# Nanobody substitutions at a tyrosine-centered site on a repair methyltransferase

A tyrosine on a β-strand marks this site on protein-L-isoaspartate O-methyltransferase from Euryarchaeota. Around it, the target presents isoleucines, a leucine, further tyrosines and several aspartates.

Target sequence: MAKEGRKGQDHSAPRRFPVHSDVREKSAQRRLADSVRHHPEVTDPRVVEAIAKVPRTLFVPLEQRMRALDDAALPIGDAQTISAPHMVAIMSSVLRLAPGHRVLEVGTGSGYHAAVLAEMVGPAGRVFSVETVPRLAERARRDLDAAGYPEVVVVQGDGGLGLPGEAPFDRISIAAACPDIPDPLLAQLKVGGRMVVPYGQKDCTLITIDRTEDGYTTTDHGRCLFVPLTGRYGAATAPASGSTHP

Starting nanobody (VHH): QVQLQESGGGLVQAGGSLRLSCTTSGFAFEVYAMSWFRQAPGEEREFVGAINSNGSSTDYADSVEGRFTISRDNAKNTFYLQMNSLKTEDTAVYYCARQLISSGRYRSPSAYDVWGQGTQVTVSS

Structure prediction before any mutation:
Amino acid sequence: MAKEGRKGQDHSAPRRFPVHSDVREKSAQRRLADSVRHHPEVTDPRVVEAIAKVPRTLFVPLEQRMRALDDAALPIGDAQTISAPHMVAIMSSVLRLAPGHRVLEVGTGSGYHAAVLAEMVGPAGRVFSVETVPRLAERARRDLDAAGYPEVVVVQGDGGLGLPGEAPFDRISIAAACPDIPDPLLAQLKVGGRMVVPYGQKDCTLITIDRTEDGYTTTDHGRCLFVPLTGRYGAATAPASGSTHP
Amino acid sequence: QVQLQESGGGLVQAGGSLRLSCTTSGFAFEVYAMSWFRQAPGEEREFVGAINSNGSSTDYADSVEGRFTISRDNAKNTFYLQMNSLKTEDTAVYYCARQLISSGRYRSPSAYDVWGQGTQVTVSS
């Protein structure tokens, strides 16, 4: 029986941005990944390895690059932020991602979390990411290509409507505060699927919603802060005083 | 436009029965836990009972357990309260409310984000 050569049909190598030869940046990226491992909700070691691989520096504006590998949220323009690496790790862990999953991300932002999701689902999976702000969607597509993730699909549009033509999804990640759960996203989740959502206006509770054969169940994963979702299912709520309770 | 609309209130003799309905629209009813609260004049809102999103679990206040039954029909986006063996102390405005996060805090009014307008139940001796 002939032994197979070491040369495989691995599609990941030639499409990934090569890790920069700067030893200090490589070390800082590994230290960042190791630091997020210590958060109690980061239960999937594959998320830690994805953070170690994804070149976060390529997803931040030039003026933020000195802080790109700090565990902090950073401004990216248009009143948006790139989420802190520990928040990306927590959300990716509670989603219970697996190779081959089809994942919808609502709120592409910088594209960084989409790249982390792409590492988690591997070449058999697919990430679809929707961004309302045209300039951010264009920048994210460029940065994902440069970082070696051209397979991530970026769509400009209202993410609360999902992507019906690509549904159903195994996992849905909502990277914006939702005061109400969008019906289209619930409908586009497979039975056995899970979504993660910051529930609230800005001061949110991070929840997961599981779709079962009998309906939906929710799990509370603690407090978080996110920018509001925009579009049909976003912050259209009237001011609270005088109109909310009889 | 999220709406919760109670109906079925009215005047009933002590010992009688009444069935309240809460018809909902404008949101994904099937992912929400639902609760009944009541409020008598000059009192704080009092928990009556709650049901989880798929109807598999209920919780009742001690004062109504055994007399009141909560159910839901997710196909009709409707939530019900069957009240039997009514007492004069059951006189109140009854409200339905929704809660997404099922943290085990069914009894706290602060856990609920949208409320109906209420329906009056009056129990005469």

Numbering runs sequentially along each chain, with no antibody scheme. The central tyrosine is target Y199. Every residue named from 179 upward is the target's, and all others are the binder's. Each step alters the parent, the best design up to that point. All structures and changes in binding are computational predictions, and none has been checked by experiment.

## CDR1 and neighboring loops around target Y199 and Y216

Modeling suggests that, upon Y32P, the binder loses affinity for the target. In the parent, Y32 of CDR1 only grazes target D180, I181 and Y199. The variant has no reliable pose, so the cause must be inferred: proline removes both the ring and the backbone NH, and may distort the loop.

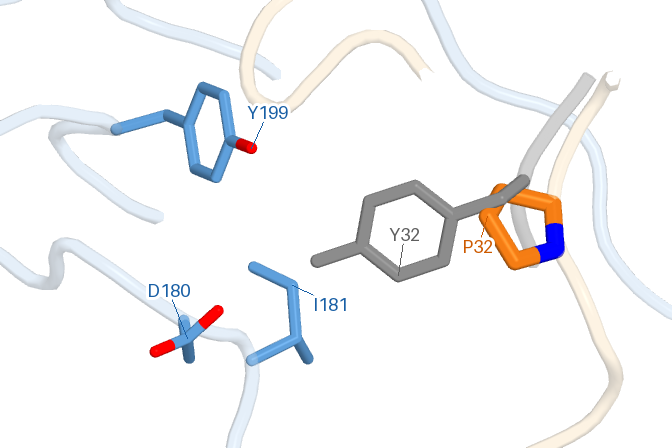
Y32P laid onto the parent's pose, with the old side chain gray, the new one orange and target D180, I181 and Y199 blue. These views use one predicted model apiece and draw its polar contacts as dashes; a bond that most other predictions lack is treated as absent in the text.

V31Y, also in CDR1, is predicted to weaken binding. The parent's valine rests against target L186 and Y216, a nonpolar surface where a helix meets a strand. The variant's contacts are uncertain, but tyrosine may be too long for this space.

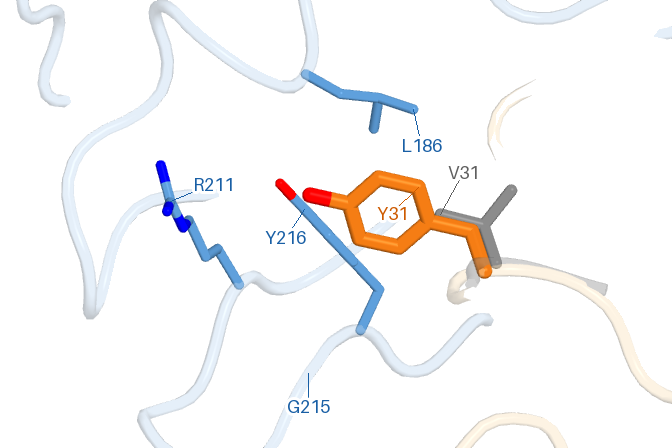
V31Y laid onto the parent's pose, with target L186, R211, G215 and Y216.

Were the binder to take on Y32F, S53G and R98K, the expected result would be a loss of binding. In the parent, S53 of CDR2 hydrogen-bonds to the backbone of target Y216, and R98 of CDR3 forms a salt bridge with D180. The substitutions remove two hydroxyls and shorten the positive side chain. Any of these could matter, and no dependable structure distinguishes them.

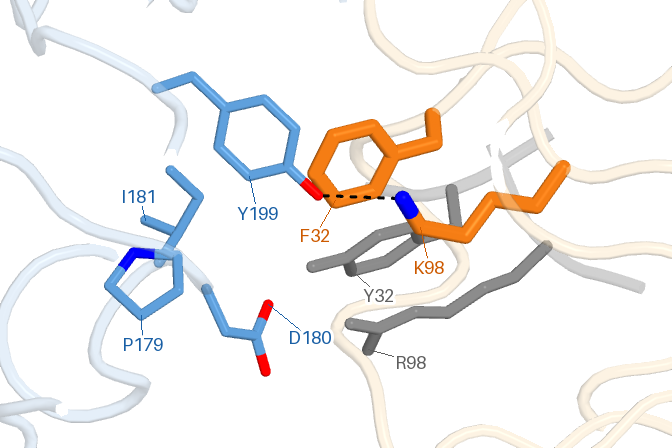
Y32F and R98K beside target P179, D180, I181 and Y199.

On this prediction, E30K, S53I and L100D together would make binding weaker. The parent's L100, in CDR3, nestles among target I181, Y199, I207 and T218, where burying an aspartate's charge is likely to be costly. However, the variant cannot be placed reliably, and it also gives up the S53 hydroxyl and reverses the charge of E30, which lies against target Y216.

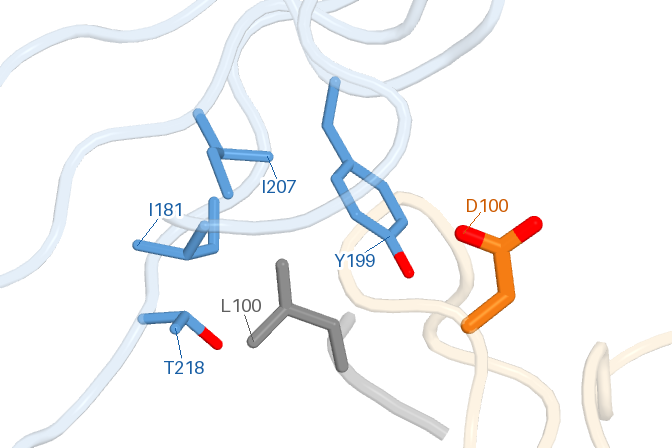
L100D laid onto the parent's pose, among target I181, Y199, I207 and T218.

Engagement of the target by the variant with E30Y, R98N and D113I is predicted to wane. Asparagine cannot keep the salt bridge from R98 to target D180, nor can an isoleucine side chain replace the hydrogen bond from D113 to Y199. These CDR3 losses are a plausible cause, although the pose is unresolved and the tyrosine's own effect is not isolated.

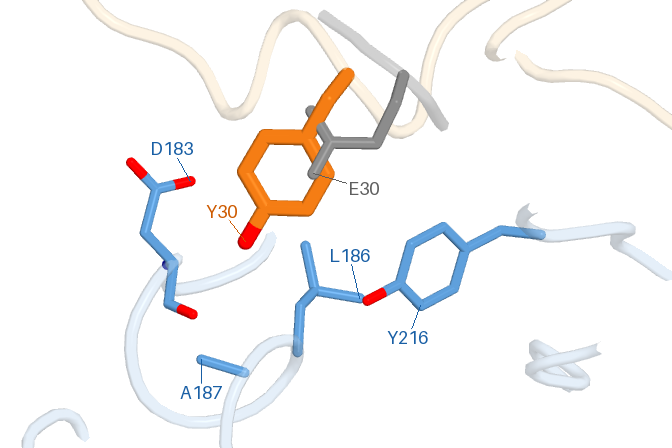
E30Y beside target D183, L186, A187 and Y216.

Modeling suggests that V31W costs the binder affinity. No trustworthy pose shows how the indole would meet target L186 and Y216. Two large aromatics have now each fared worse than valine, which suggests that this contact suits a compact side chain.

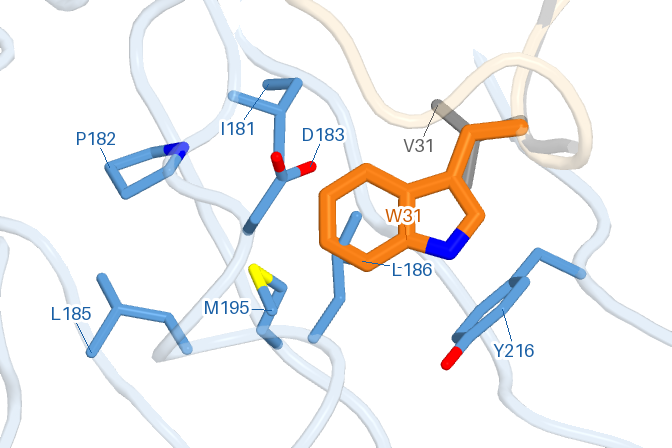
V31W laid onto the parent's pose, with target residues including I181, D183, L186 and Y216.

## CDR3 against the target's strands

The combination of E30S, N52S and L100I has essentially no effect on predicted binding. S30 only brushes target Y216, and position 52 in CDR2 makes no lasting contact as either residue. Of the leucine's partners, I100 keeps only Y199. The hydrogen bonds from S53 and D113 disappear, while I101 trades target D220 for T218 and S102 settles against D220. These gains may offset the losses, and the parent is retained.

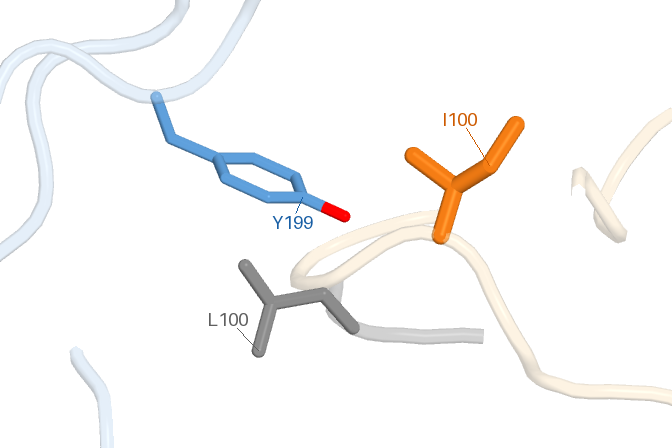
L100I beside target Y199, with the parent laid onto the variant's pose.

Were the binder to adopt Y32K, S53W and I101S, the computed result would be a loss of binding. The parent's I101 lies across target Y199, T205, I207 and D220, and serine would cover less of that surface. Position 32 also gains a charge, and a bulky ring replaces the hydrogen-bonding S53. With no reliable pose, the loss cannot be assigned to one substitution.

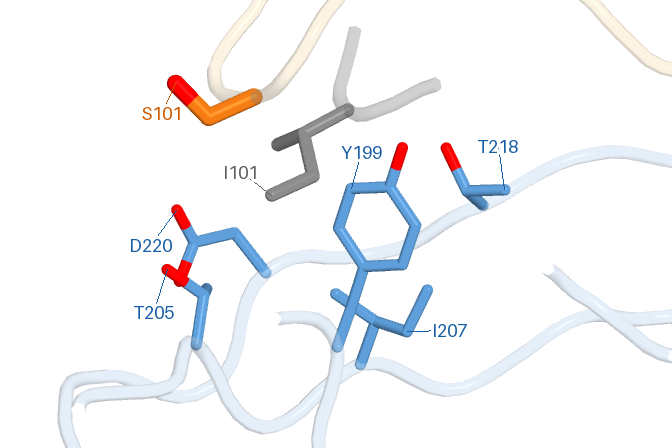
I101S laid onto the parent's pose, with target Y199, T205, I207, T218 and D220.

## The D183 helix and the adjoining nonpolar surface

On this prediction, E30R would make binding stronger. Like the glutamate, this CDR1 arginine lies against target Y216, and it adds a salt bridge with D183 on the helix. Replacing a negative charge with a positive one beside that aspartate probably explains the gain. E30R is carried forward in the new parent.

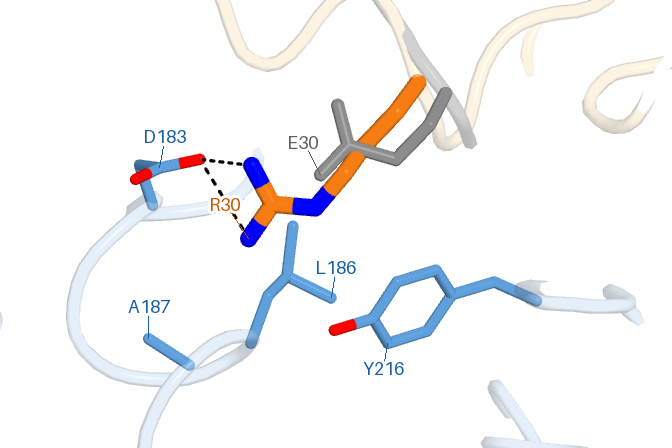
E30R beside target D183, L186, A187 and Y216.

Engagement of the target by the A28H variant falls sharply in the model. The parent's A28, in CDR1, sits directly against target D183. The variant's placement is uncertain, but an imidazole ring probably needs more room than this close approach allows.

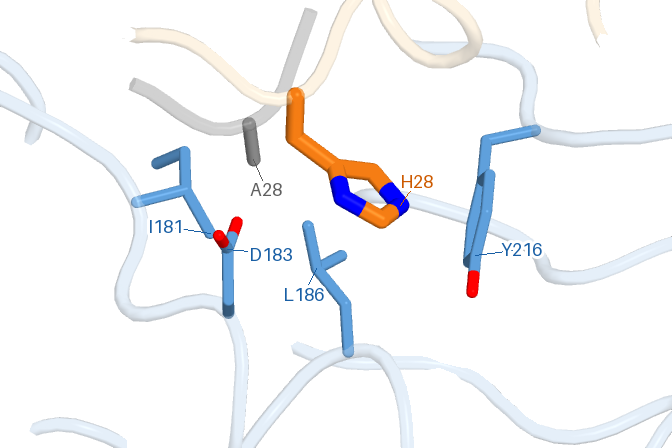
A28H beside target I181, D183, L186 and Y216.

Modeling suggests that, upon L100W, the binder loses a great deal of affinity. Leucine fits among target I181, Y199, I207 and T218, whereas tryptophan yields no convincing pose. Hydrophobicity alone appears insufficient here, since the rigid indole may overfill the space.

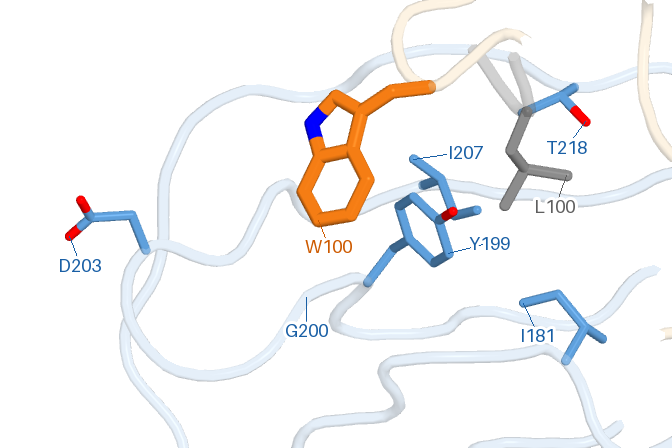
L100W laid onto the parent's pose, with target residues including I181, Y199, I207 and T218.

Together, R30H, Y32M and R98K are predicted to weaken binding greatly. In this parent, R30 and R98 pair with target D183 and D180, and Y32 hydrogen-bonds to Y199. Histidine is mostly neutral, methionine lacks a hydroxyl, and lysine offers fewer hydrogen-bond donors than arginine. Several polar links may therefore suffer at once, although the new contacts cannot be established.

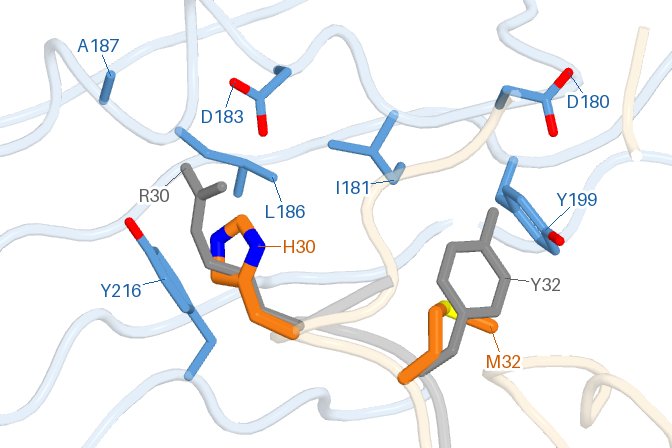
R30H and Y32M laid onto the parent's pose, with target residues including D180, D183, Y199 and Y216.

Were the binder to take on R30K, V31T and S53D, a large loss of binding would be expected. Lysine keeps the charge near target D183 but has less reach. Threonine brings a hydroxyl to the nonpolar contact with L186 and Y216, and aspartate cannot donate a side-chain hydrogen bond to the Y216 backbone. Without a dependable pose, each remains only a possible cause.

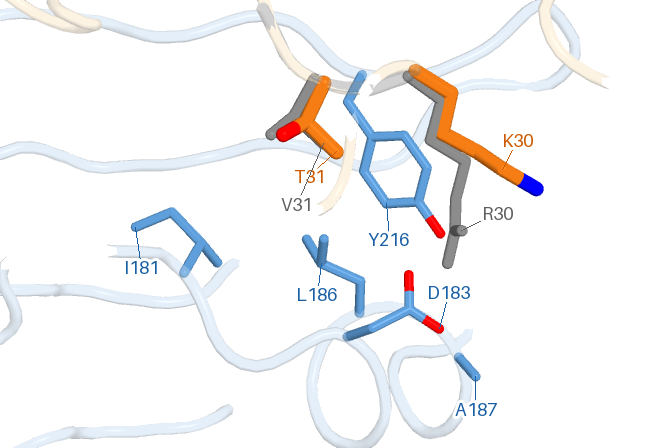
R30K and V31T laid onto the parent's pose, with target I181, D183, L186, A187 and Y216.

## The D180 loop and Y233

On this prediction, F27N, L100I and I101V would make binding much stronger. Where F27 of CDR1 hardly reaches target D180, N27 hydrogen-bonds to it through both side chain and backbone, and rests against Y233. I100 keeps the leucine's packing partners and makes a backbone hydrogen bond to T218, while the smaller V101 retains only D220. Binder V2 now meets D180, and A28 and V31 meet I181. The polar contacts at position 27 are an appealing explanation, but the step does not isolate them. All three substitutions join R30 in the new parent.

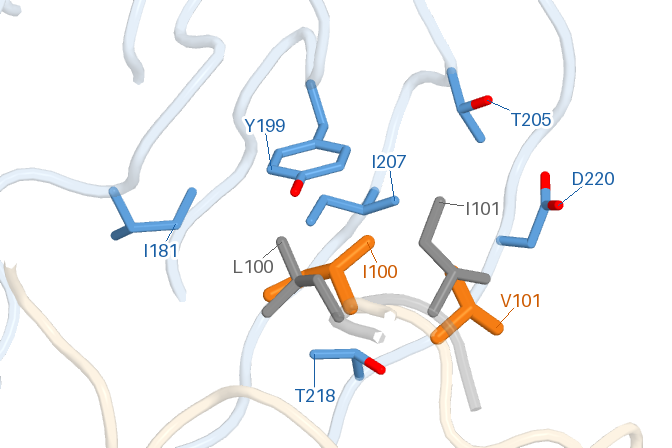
L100I and I101V among target I181, Y199, T205, I207, T218 and D220.

Engagement of the target by the variant with N27F, R30S and Q99F is predicted to drop steeply. F27 loses the hydrogen bonds to target D180, and S30 loses the D183 salt bridge and only skims Y216. Position 99 in CDR3 has no stable contact before or after. The pose shifts and binder V2 and A28 lose their packing, for which a new hydrogen bond from Y32 to target Y199 apparently does not compensate.

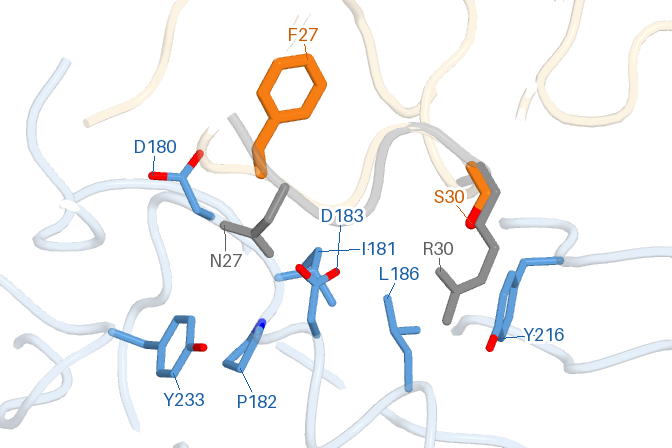
N27F and R30S with target residues including D180, D183, Y216 and Y233.

Modeling suggests that, upon N27F, R30S and S53P, the binder loses much of its affinity. The same CDR1 contacts disappear, and Y32 again bonds to target Y199. Proline also forfeits the hydrogen bond from S53 to the Y216 backbone. Because this step and the previous one share N27F and R30S, that pair is the likeliest cause of both losses.

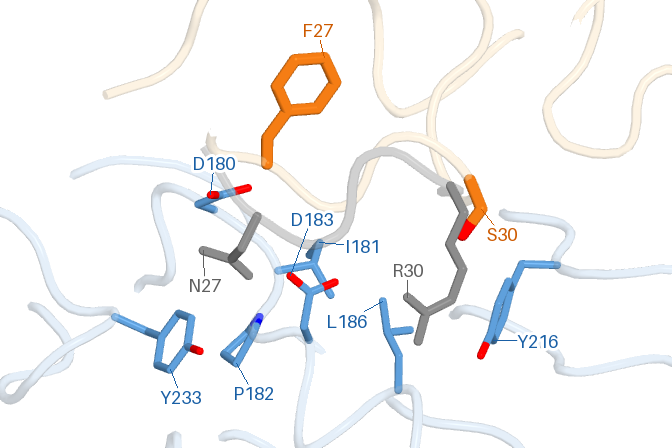
N27F and R30S beside target D180, I181, P182, D183, L186, Y216 and Y233.

## CDR1 and CDR2 beside target D183 and D214

The combination of R30Y, N54D and V101I improves predicted binding and is carried forward. Y30 replaces the salt bridge to target D183 with a hydrogen bond and stays against L186 and Y216, a surface that may suit its broad ring. In CDR2, D54 gives up the asparagine's hydrogen bond to the D214 backbone, while I101, like the valine, lies against D220. Binder A28 exchanges packing on D183 for a backbone hydrogen bond, S102 now bonds backbone to backbone with T218, and V31 leaves I181. These mixed changes do not single out a cause. They do suggest that the earlier loss with E30Y owes more to its companions, R98N and D113I, although the parent differs.

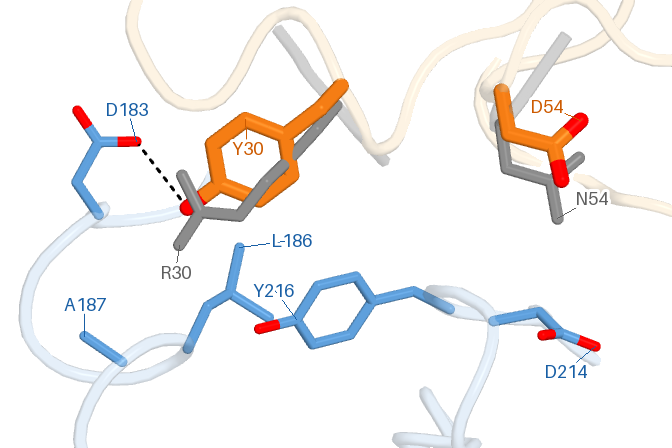
R30Y and N54D beside target D183, L186, A187, D214 and Y216.

## The interface as a whole

This last variant is the best design overall, with predicted binding far stronger than that of the start and a confidently modeled interface. It differs from the start by F27N, E30Y, N54D and L100I.

Final sequence: QVQLQESGGGLVQAGGSLRLSCTTSGNAFYVYAMSWFRQAPGEEREFVGAINSDGSSTDYADSVEGRFTISRDNAKNTFYLQMNSLKTEDTAVYYCARQIISSGRYRSPSAYDVWGQGTQVTVSS

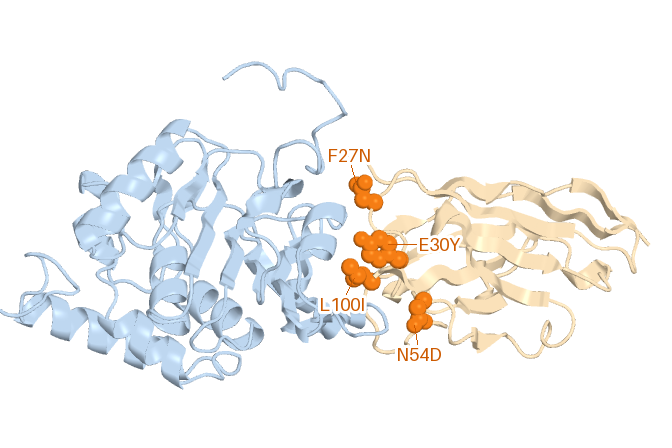
The whole final complex, with the target pale blue, the binder pale orange and the side chains that differ from the start as orange spheres.

The predictions favor a binder that gives the target's aspartates polar partners and covers the neighboring nonpolar surface without crowding it. At target D180, they favor hydrogen bonds from N27 and Y32 and a salt bridge from R98. At position 30, they favor a long side chain that can both bond to D183 and lie against L186 and Y216, as arginine and tyrosine do. In CDR3, the preference is for leucine or isoleucine at position 100, against target I181, Y199, I207 and T218, with isoleucine or valine beside it. Hydrogen bonds from S102 to T218 and from D113 to Y199 complete that face.

The predictions also favor keeping A28 and V31 small. Single substitutions argue against histidine at 28, large aromatics at 31, proline at 32 and tryptophan at 100. Combined substitutions argue, less directly, against placing a charge at 100, replacing R98, or removing the polar contacts of positions 27 and 30 together.